Designing a helical minibinder against a DUF3575 domain-containing protein

How does a small protein cover a broad, oily surface that has charged and polar groups around its rim? That is the problem at this site on a DUF3575 domain-containing protein from Bacteroidota. Burying aromatic and aliphatic side chains is generally favorable, but polar groups that lose their water need new partners. All structures and binding outcomes here come from computation, and none has been measured.

The target sequence: MKTSIFIILLAASTMLGVAQETTPVYKNEVRLNFIQLFRNTFQVDYERAITEKSSLVISGGLIYKKTDNLDVLGGVGEVQYRINRIYISKNEKNERKLTVYAGPFTKFKYHEDEYNHFVWVTQGNYVPSLKTDYYSTLSVGGLVGLKFSLLKYIFIDMNFGGCVKFSETNAGRSENIFQDSYSGIAPAGNISFGVKF

The starting binder, 76 residues long: DDEKILKAIIKALKSMVKALKKMIKRLKKMLKRMDKDDDDDSEDRKEETKKNIAMLKVMIKIIKAVIKELKEFLED

Structure prediction before any mutation:
Amino acid sequence: MKTSIFIILLAASTMLGVAQETTPVYKNEVRLNFIQLFRNTFQVDYERAITEKSSLVISGGLIYKKTDNLDVLGGVGEVQYRINRIYISKNEKNERKLTVYAGPFTKFKYHEDEYNHFVWVTQGNYVPSLKTDYYSTLSVGGLVGLKFSLLKYIFIDMNFGGCVKFSETNAGRSENIFQDSYSGIAPAGNISFGVKF
Amino acid sequence: DDEKILKAIIKALKSMVKALKKMIKRLKKMLKRMDKDDDDDSEDRKEETKKNIAMLKVMIKIIKAVIKELKEFLED
């Protein structure tokens, strides 16, 4: 299970490297998903233009957290399809580019939470027991967003939308839309910073 | 007309800021209730809730900065 997550992350990294090597004009973008850092996730997005008005986003991420009583390890994969409209300002010799987009996304997230649990035995002793909770979440939905140039080749990308989450876990179900044991309708949103090449 | 589209985007971003502020209020109420259930499991949920509040606050700051930049884009 942990080996499969590493293979997915390695594959994503290889794809990004190959894409960079083959692109002489900037059709490619790489982003760090800033919001996912608050979710213990290091996620990198790669976007490539498919047509003049459409693009594909492929993302991979590593979920990691370690505290005294809790170890979390997992992975994330995401795909977005974007229909884009580009606006260009020629003001003040500094060309500014704004891209507005909308489209579907799908996201799969899996992690294991490992912690110690003490079990009382009828003979008056407590025995430490290592317990692992599994979380598997599929999200399918839609996003609207924008991409705005901050400097020459640095840009911000942000989107908002909604999805339906399908979660499977051996832990209890949650009513908190921010928890990984939640299933149902949820908001979606990302803010990322990236470079073009 | 590009001006109409940009104005609509700015209006949508302002509405998003309002929605994010409402989400922060909900999370703060949830955090206040967690202070009464102070056990080991609730400490992890409490930390996660604080992180979510911080995340939403940063989102609001970034969106406000983007609104300012879009207004400049609209003027010239």

The binder has two helices. The first reaches from target Tyr87 past Phe160 to Phe178, and the second crosses target Phe38, Ile191 and Phe148. Mutations always refer to the binder. Each variant is compared with the parent, the best design up to that point.

1. We begin with p.Ala8Lys, p.Ala19Phe and p.Asp76Glu. Neither alanine has a consistent target contact, while Asp76, at the binder's C terminus, rests against target Asn91. Predicted binding is stronger, and this variant becomes the parent. Yet Lys8 and Phe19 find no regular partner here, and Glu76 only grazes Asn91, so the contacts leave the gain unexplained.

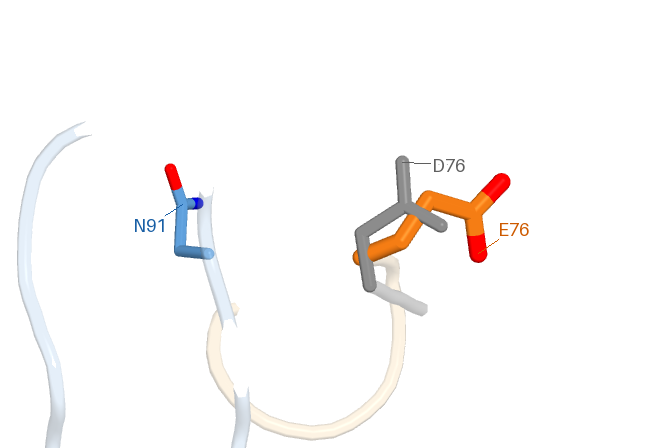
The p.Asp76Glu site near target Asn91, with the old side chain gray, the new one orange and target residues blue. The close-ups each come from a single predicted structure, whose polar contacts are dashed; only those that persist from model to model count as bonds in the text.

2. Next come p.Lys4Glu and p.Arg45Met, which replace basic residues that make no lasting contact with the target. The pair is predicted to be neutral, and the parent stays. Glu4 remains free and Met45 merely brushes target Gln179, suggesting that neither positive charge contributes much.

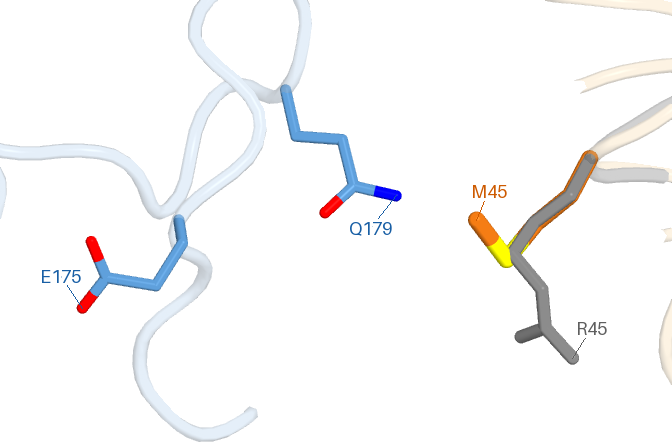
The p.Arg45Met site with target Glu175 and Gln179.

3. This variant combines p.Asp44Phe and p.Lys51Arg in the second helix. Asp44 has no regular partner, while Lys51 hydrogen-bonds to target Asn40. The variant outperforms the parent in silico, and both mutations carry forward. Phe44 now lies against target Leu70 and Tyr115. Arg51 leans on target Phe38 and hydrogen-bonds to the backbone of Leu37 and Phe38, though it sits near the like charge of target Lys65. Binder Asp41 also gains a hydrogen bond to target His117. Added hydrophobic burial and arginine's ability to donate several hydrogen bonds are both plausible causes, and we cannot separate them.

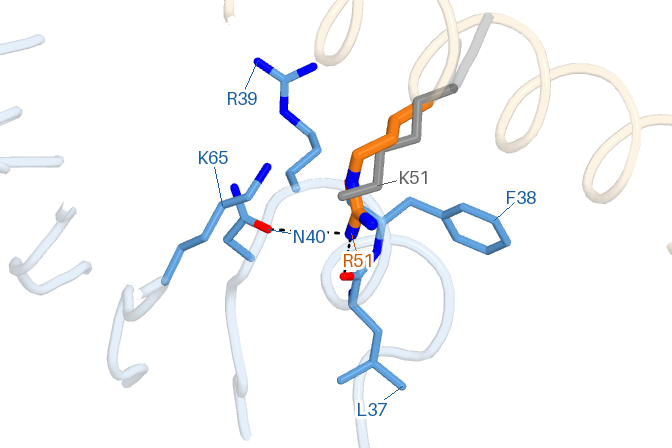
The p.Lys51Arg site with target Leu37, Phe38, Arg39, Asn40 and Lys65.

4. In the first helix we have p.Ala12Gly and p.Leu27Phe. Ala12 stays clear of the target, and Leu27 touches target Phe178. This variant is expected to be a weaker binder and is set aside. Phe27 still meets Phe178, but binder Phe19, Met23 and Met30 lose their contacts in the parent with target Pro187, Ile177 and Asn176, respectively. The bulkier ring may shift the helix, or glycine may loosen it.

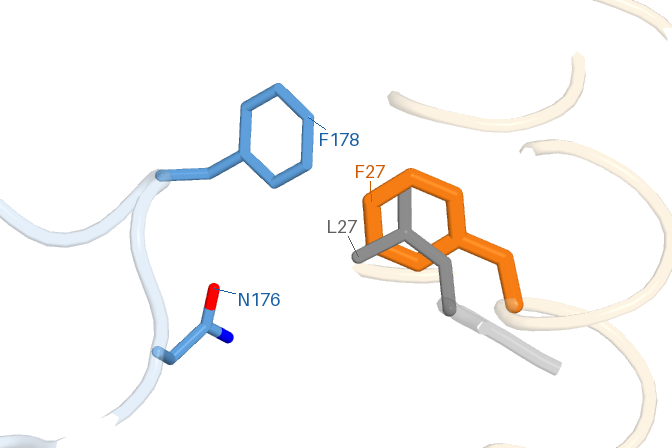
The p.Leu27Phe site with target Asn176 and Phe178.

5. Now consider p.Asp41Arg with p.Glu48Thr. Asp41, in the binder's loop, hydrogen-bonds to target His117 and the backbone of Phe118, while Glu48 skims target Gln179. Predicted binding is essentially unchanged, so we keep the parent. Arg41 forms salt bridges with target Asp113 and Asp133, touches Tyr115 and hydrogen-bonds to Tyr135. Binder Asp40 takes over the bond to His117, and Thr48 has no partner. Trading one exposed polar network for another may bring little net gain.

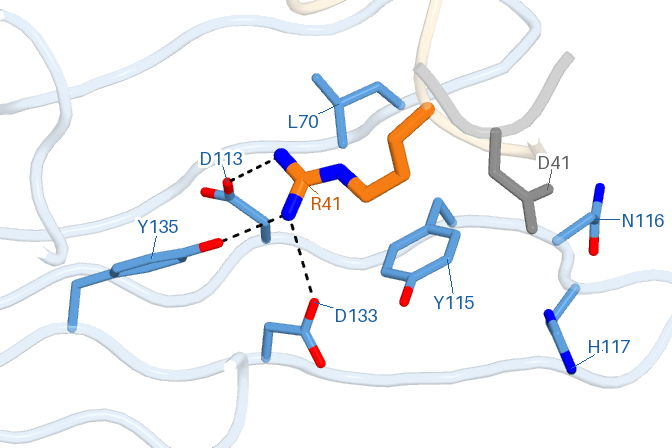
The p.Asp41Arg site with target Asp113, Tyr115, His117, Asp133, Tyr135 and nearby residues.

6. With p.Glu3Asp and p.Glu43Asp, two acidic side chains each become one carbon shorter. Neither glutamate engages the target consistently. The combination is predicted to be beneficial and becomes the parent. Asp3 forms a salt bridge with target Lys90, while Asp43 remains free. Nearby, binder Asp2 moves from target Tyr87 to Ile88, Ile5 moves from Tyr87 to Ile86 and Ile88, and Phe73 also leaves Tyr87. The new charge pair and this repacking could explain the gain, although neither mutation is tested alone.

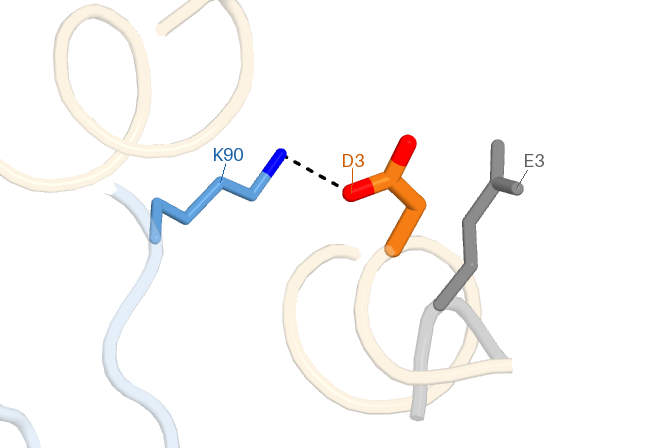
The p.Glu3Asp site with target Lys90.

7. Here p.Met16Ile and p.Val58Ser alter residues that face aromatic rings, target Phe160 and Phe38 respectively. The variant performs much like the parent in silico and is not adopted. Ile16 and Ser58 keep the same partners. Position 16 apparently accepts another hydrophobic shape, and position 58 a small polar group.

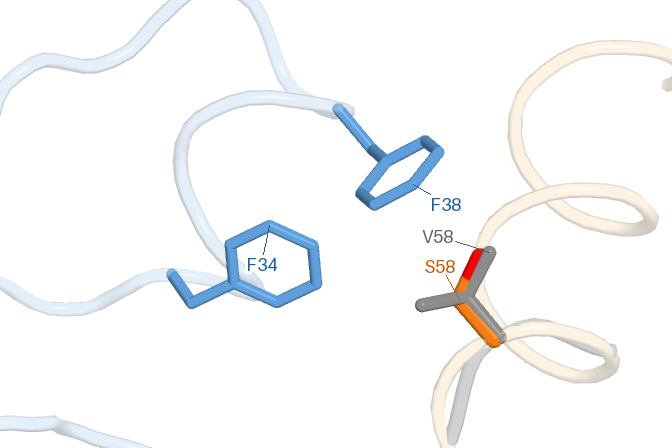
The p.Val58Ser site with target Phe34 and Phe38.

8. We turn to p.Glu48Gly and p.Glu69Asp. Glu48 lightly touches target Gln179, and Glu69 forms a salt bridge with target Arg96. Predicted binding is weaker, and the parent stands. Asp69 keeps the bridge and touches target Phe148, but Gly48 has no partner, and binder Ile9 loses target Val100. The shorter acid may pull the binder out of position, or glycine may destabilize the second helix.

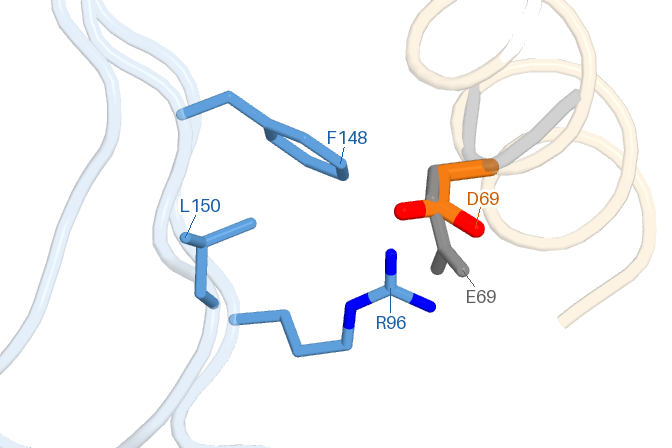
The p.Glu69Asp site with target Arg96, Phe148 and Leu150.

9. This time p.Val58Ser accompanies p.Leu74Lys. Val58 lies against target Phe38, and Leu74 makes a backbone hydrogen bond with target Lys90. The predicted effect is neutral, leaving the parent in place. Both interactions survive, as seems reasonable at position 74, since a main-chain bond need not depend on the side chain.

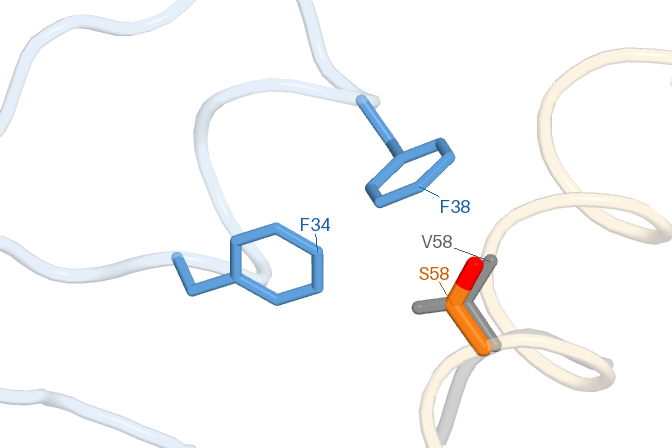
The p.Val58Ser site beside target Phe34 and Phe38.

10. Take p.Ala12Gly, p.Met16Ile and p.Arg33Ala together. Of the original residues, only Met16 regularly meets the target, at Phe160. The variant is expected to bind about as well as the parent, which we retain. Ile16 preserves that contact, while Gly12 and Ala33 make none. Because glycine is tolerated here, suspicion for variant 4 shifts toward p.Leu27Phe, though the backgrounds differ.

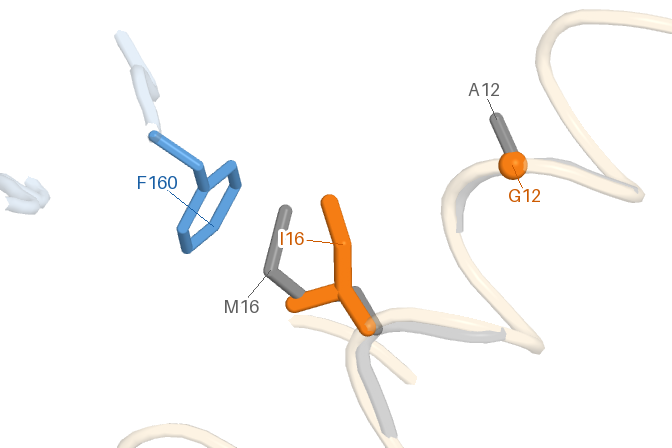
The p.Met16Ile and p.Ala12Gly sites with target Phe160.

11. The next pairing is p.Asn52Phe with p.Leu74Lys. Asn52 hydrogen-bonds to target Arg39 and touches Phe178, while Leu74 has its backbone bond with target Lys90. Predicted binding holds level, and so the parent is unchanged. Phe52 rests against both Arg39 and Phe178, and Lys74 keeps the backbone bond. The ring's extra surface may roughly repay the lost hydrogen bond.

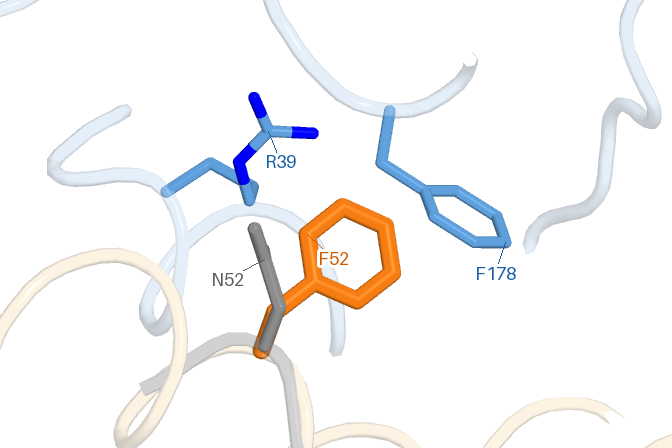
The p.Asn52Phe site with target Arg39 and Phe178.

12. The mutations p.Ile9Val, p.Ala12Gly and p.Val58Ser each shrink a side chain. Ile9 touches target Val100, Ala12 has no partner, and Val58 touches target Phe38. Together they are predicted to be neutral and are not carried forward. Val9 only just reaches target Val100 and Leu146, Gly12 stays free, and Ser58 remains against Phe38. Close packing at position 9 therefore seems dispensable.

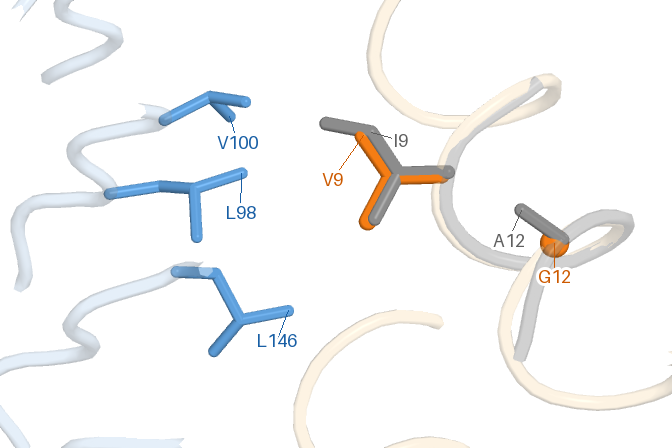
The p.Ile9Val and p.Ala12Gly sites with target Leu98, Val100 and Leu146.

13. With p.Leu27Glu and p.Val58Thr, polar groups replace hydrophobic residues that touch target Phe178 and Phe38, respectively. In silico the variant is on a par with the parent, which stays. Both ring contacts persist, and Glu27 adds a hydrogen bond to target Asn176 as binder Met30 loses that residue. Glutamate's flexible stem can probably lie along the ring while its charged tip finds a polar partner.

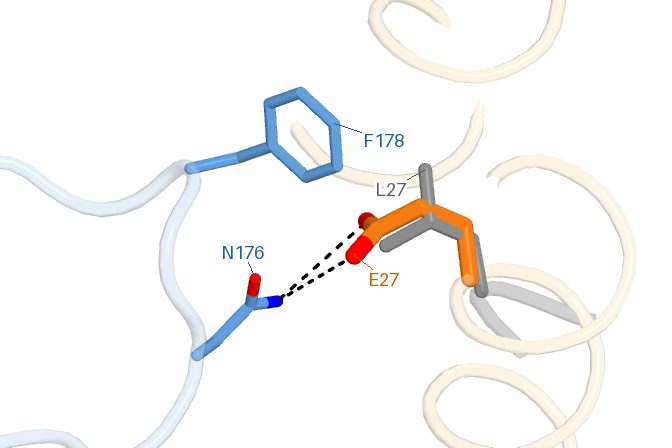
The p.Leu27Glu site with target Asn176 and Phe178.

14. Now we combine p.Glu48Ile and p.Phe73Thr. Glu48 grazes target Gln179, and Phe73 sits among target Ile88, Lys90, Arg96 and Phe148. This variant is expected to be a much weaker binder and is dropped. Ile48 still grazes Gln179, but Thr73 offers only a hydrogen bond to Arg96. Binder Asp2 loses target Ile88, and Ile5 slips from Ile86 and Ile88 back to Tyr87. Loss of the ring is the likeliest cause, since it appears to fill a pocket and support the neighboring helix, but p.Glu48Ile may contribute.

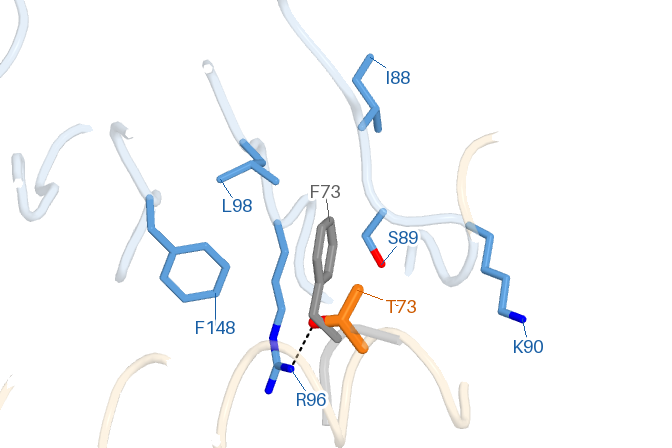
The p.Phe73Thr site with target Ile88, Ser89, Lys90, Arg96, Leu98 and Phe148.

15. Along the first helix, p.Phe19Met and p.Met30Thr change the residues touching target Pro187 and Asn176, respectively. Predicted binding is about the same, and we stay with the parent. Met19 no longer holds its contact, and Thr30 retains only a glancing one, so both interactions appear to be minor.

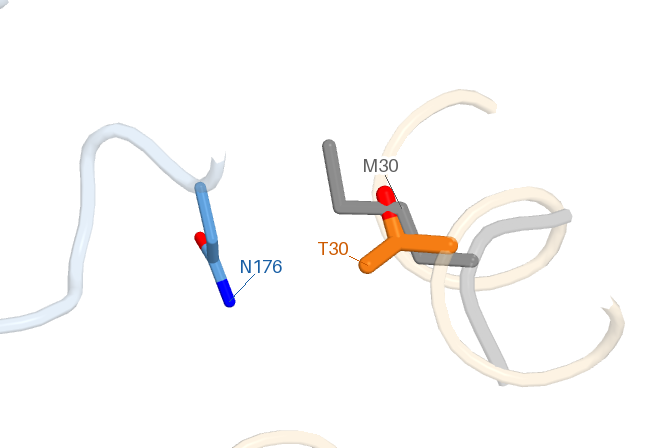
The p.Met30Thr site with target Asn176.

16. Consider p.Ile5Met and p.Ile63Phe. Ile5 lies against target Ile86 and Ile88, and Ile63 against target Met158. The variant underperforms in silico and is not kept. Phe63 reaches both Met158 and target Ile191, and binder Val58 and Val66 gain contacts, but Met5 disengages. Binder Asp3 loses its salt bridge with target Lys90, while Leu13 and Ala54 lose target Leu146 and Phe38. Either the flexible methionine fails to hold its strand or the larger ring tilts the binder.

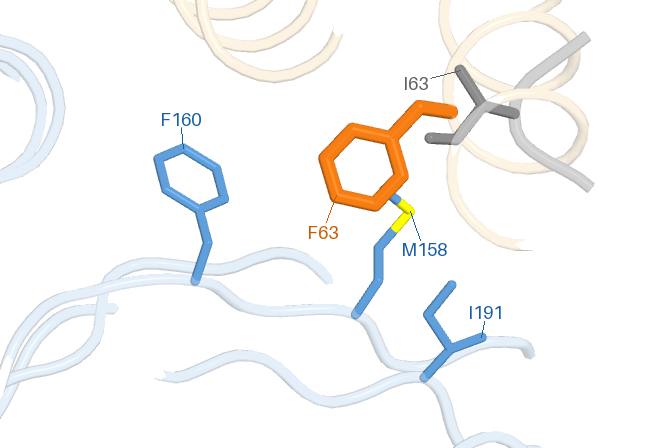
The p.Ile63Phe site with target Met158, Phe160 and Ile191.

17. Here we have p.Glu48His, p.Val58Phe and p.Glu76Ala. Glu48 skims target Gln179, and Val58 touches target Phe38. In the current parent, Glu76 rests on target Lys90, hydrogen-bonds to Asn94 and pairs with Arg96. The combination is predicted to be deleterious and is left behind. His48 has no partner, and Ala76 keeps only a faint contact with Lys90. Phe58 spreads over target Phe34, Ile35 and Phe38, while binder Ile62 loses Phe34. Both the missing polar bonds and crowding by the ring could contribute.

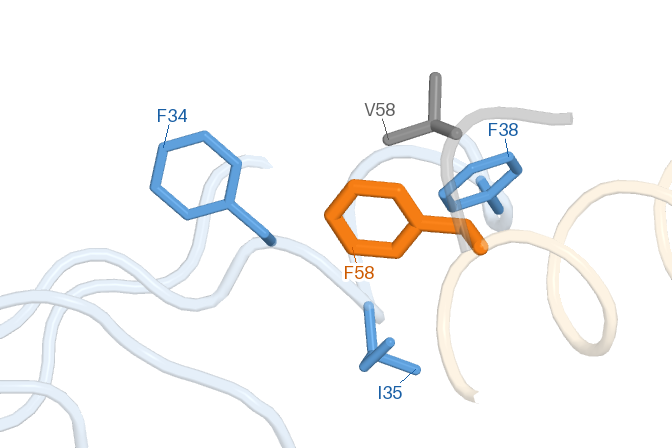
The p.Val58Phe site with target Phe34, Ile35 and Phe38.

The best design overall is variant 6, carrying p.Glu3Asp, p.Ala8Lys, p.Ala19Phe, p.Glu43Asp, p.Asp44Phe, p.Lys51Arg and p.Asp76Glu. Its predicted binding is much stronger than that of the starting design, and its interface is modelled with confidence.

Its sequence: DDDKILKKIIKALKSMVKFLKKMIKRLKKMLKRMDKDDDDDSDFRKEETKRNIAMLKVMIKIIKAVIKELKEFLEE

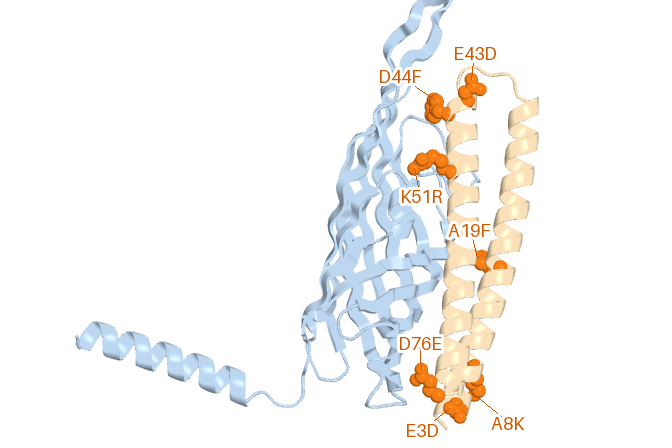
The final complex, with the target pale blue, the binder pale orange and side chains that differ from the start as orange spheres.

So what does this target want? The predictions favor a continuous hydrophobic face, with binder Leu13, Met55, Met59, Ile62, Ile63, Val66 and Leu70 covering the target's oily center, including Ile35, Met158, Ile191 and Phe148. Most of these positions are never varied, so their importance is inferred from structure. At one end, the predictions favor an aromatic ring at binder position 73 and isoleucine at 5, both against target Ile88, with acids at 3, 69 and 76 facing target Lys90 and Arg96. At the other, they favor phenylalanine at binder position 44, against target Leu70 and Tyr115, together with arginine at 51, bonded to the target backbone.

Binder position 58 tolerates valine, serine or threonine, 16 takes methionine or isoleucine, and 27 takes leucine or glutamate. Above all, the predictions argue against replacing the ring at 73 with a small polar residue. They also caution against phenylalanine at 27, 58 or 63, methionine at 5, glycine at 48, shortening Glu69 and removing the acid at 76, although each is tested only alongside other mutations. A new contact is worth little here if it displaces the ones already in place.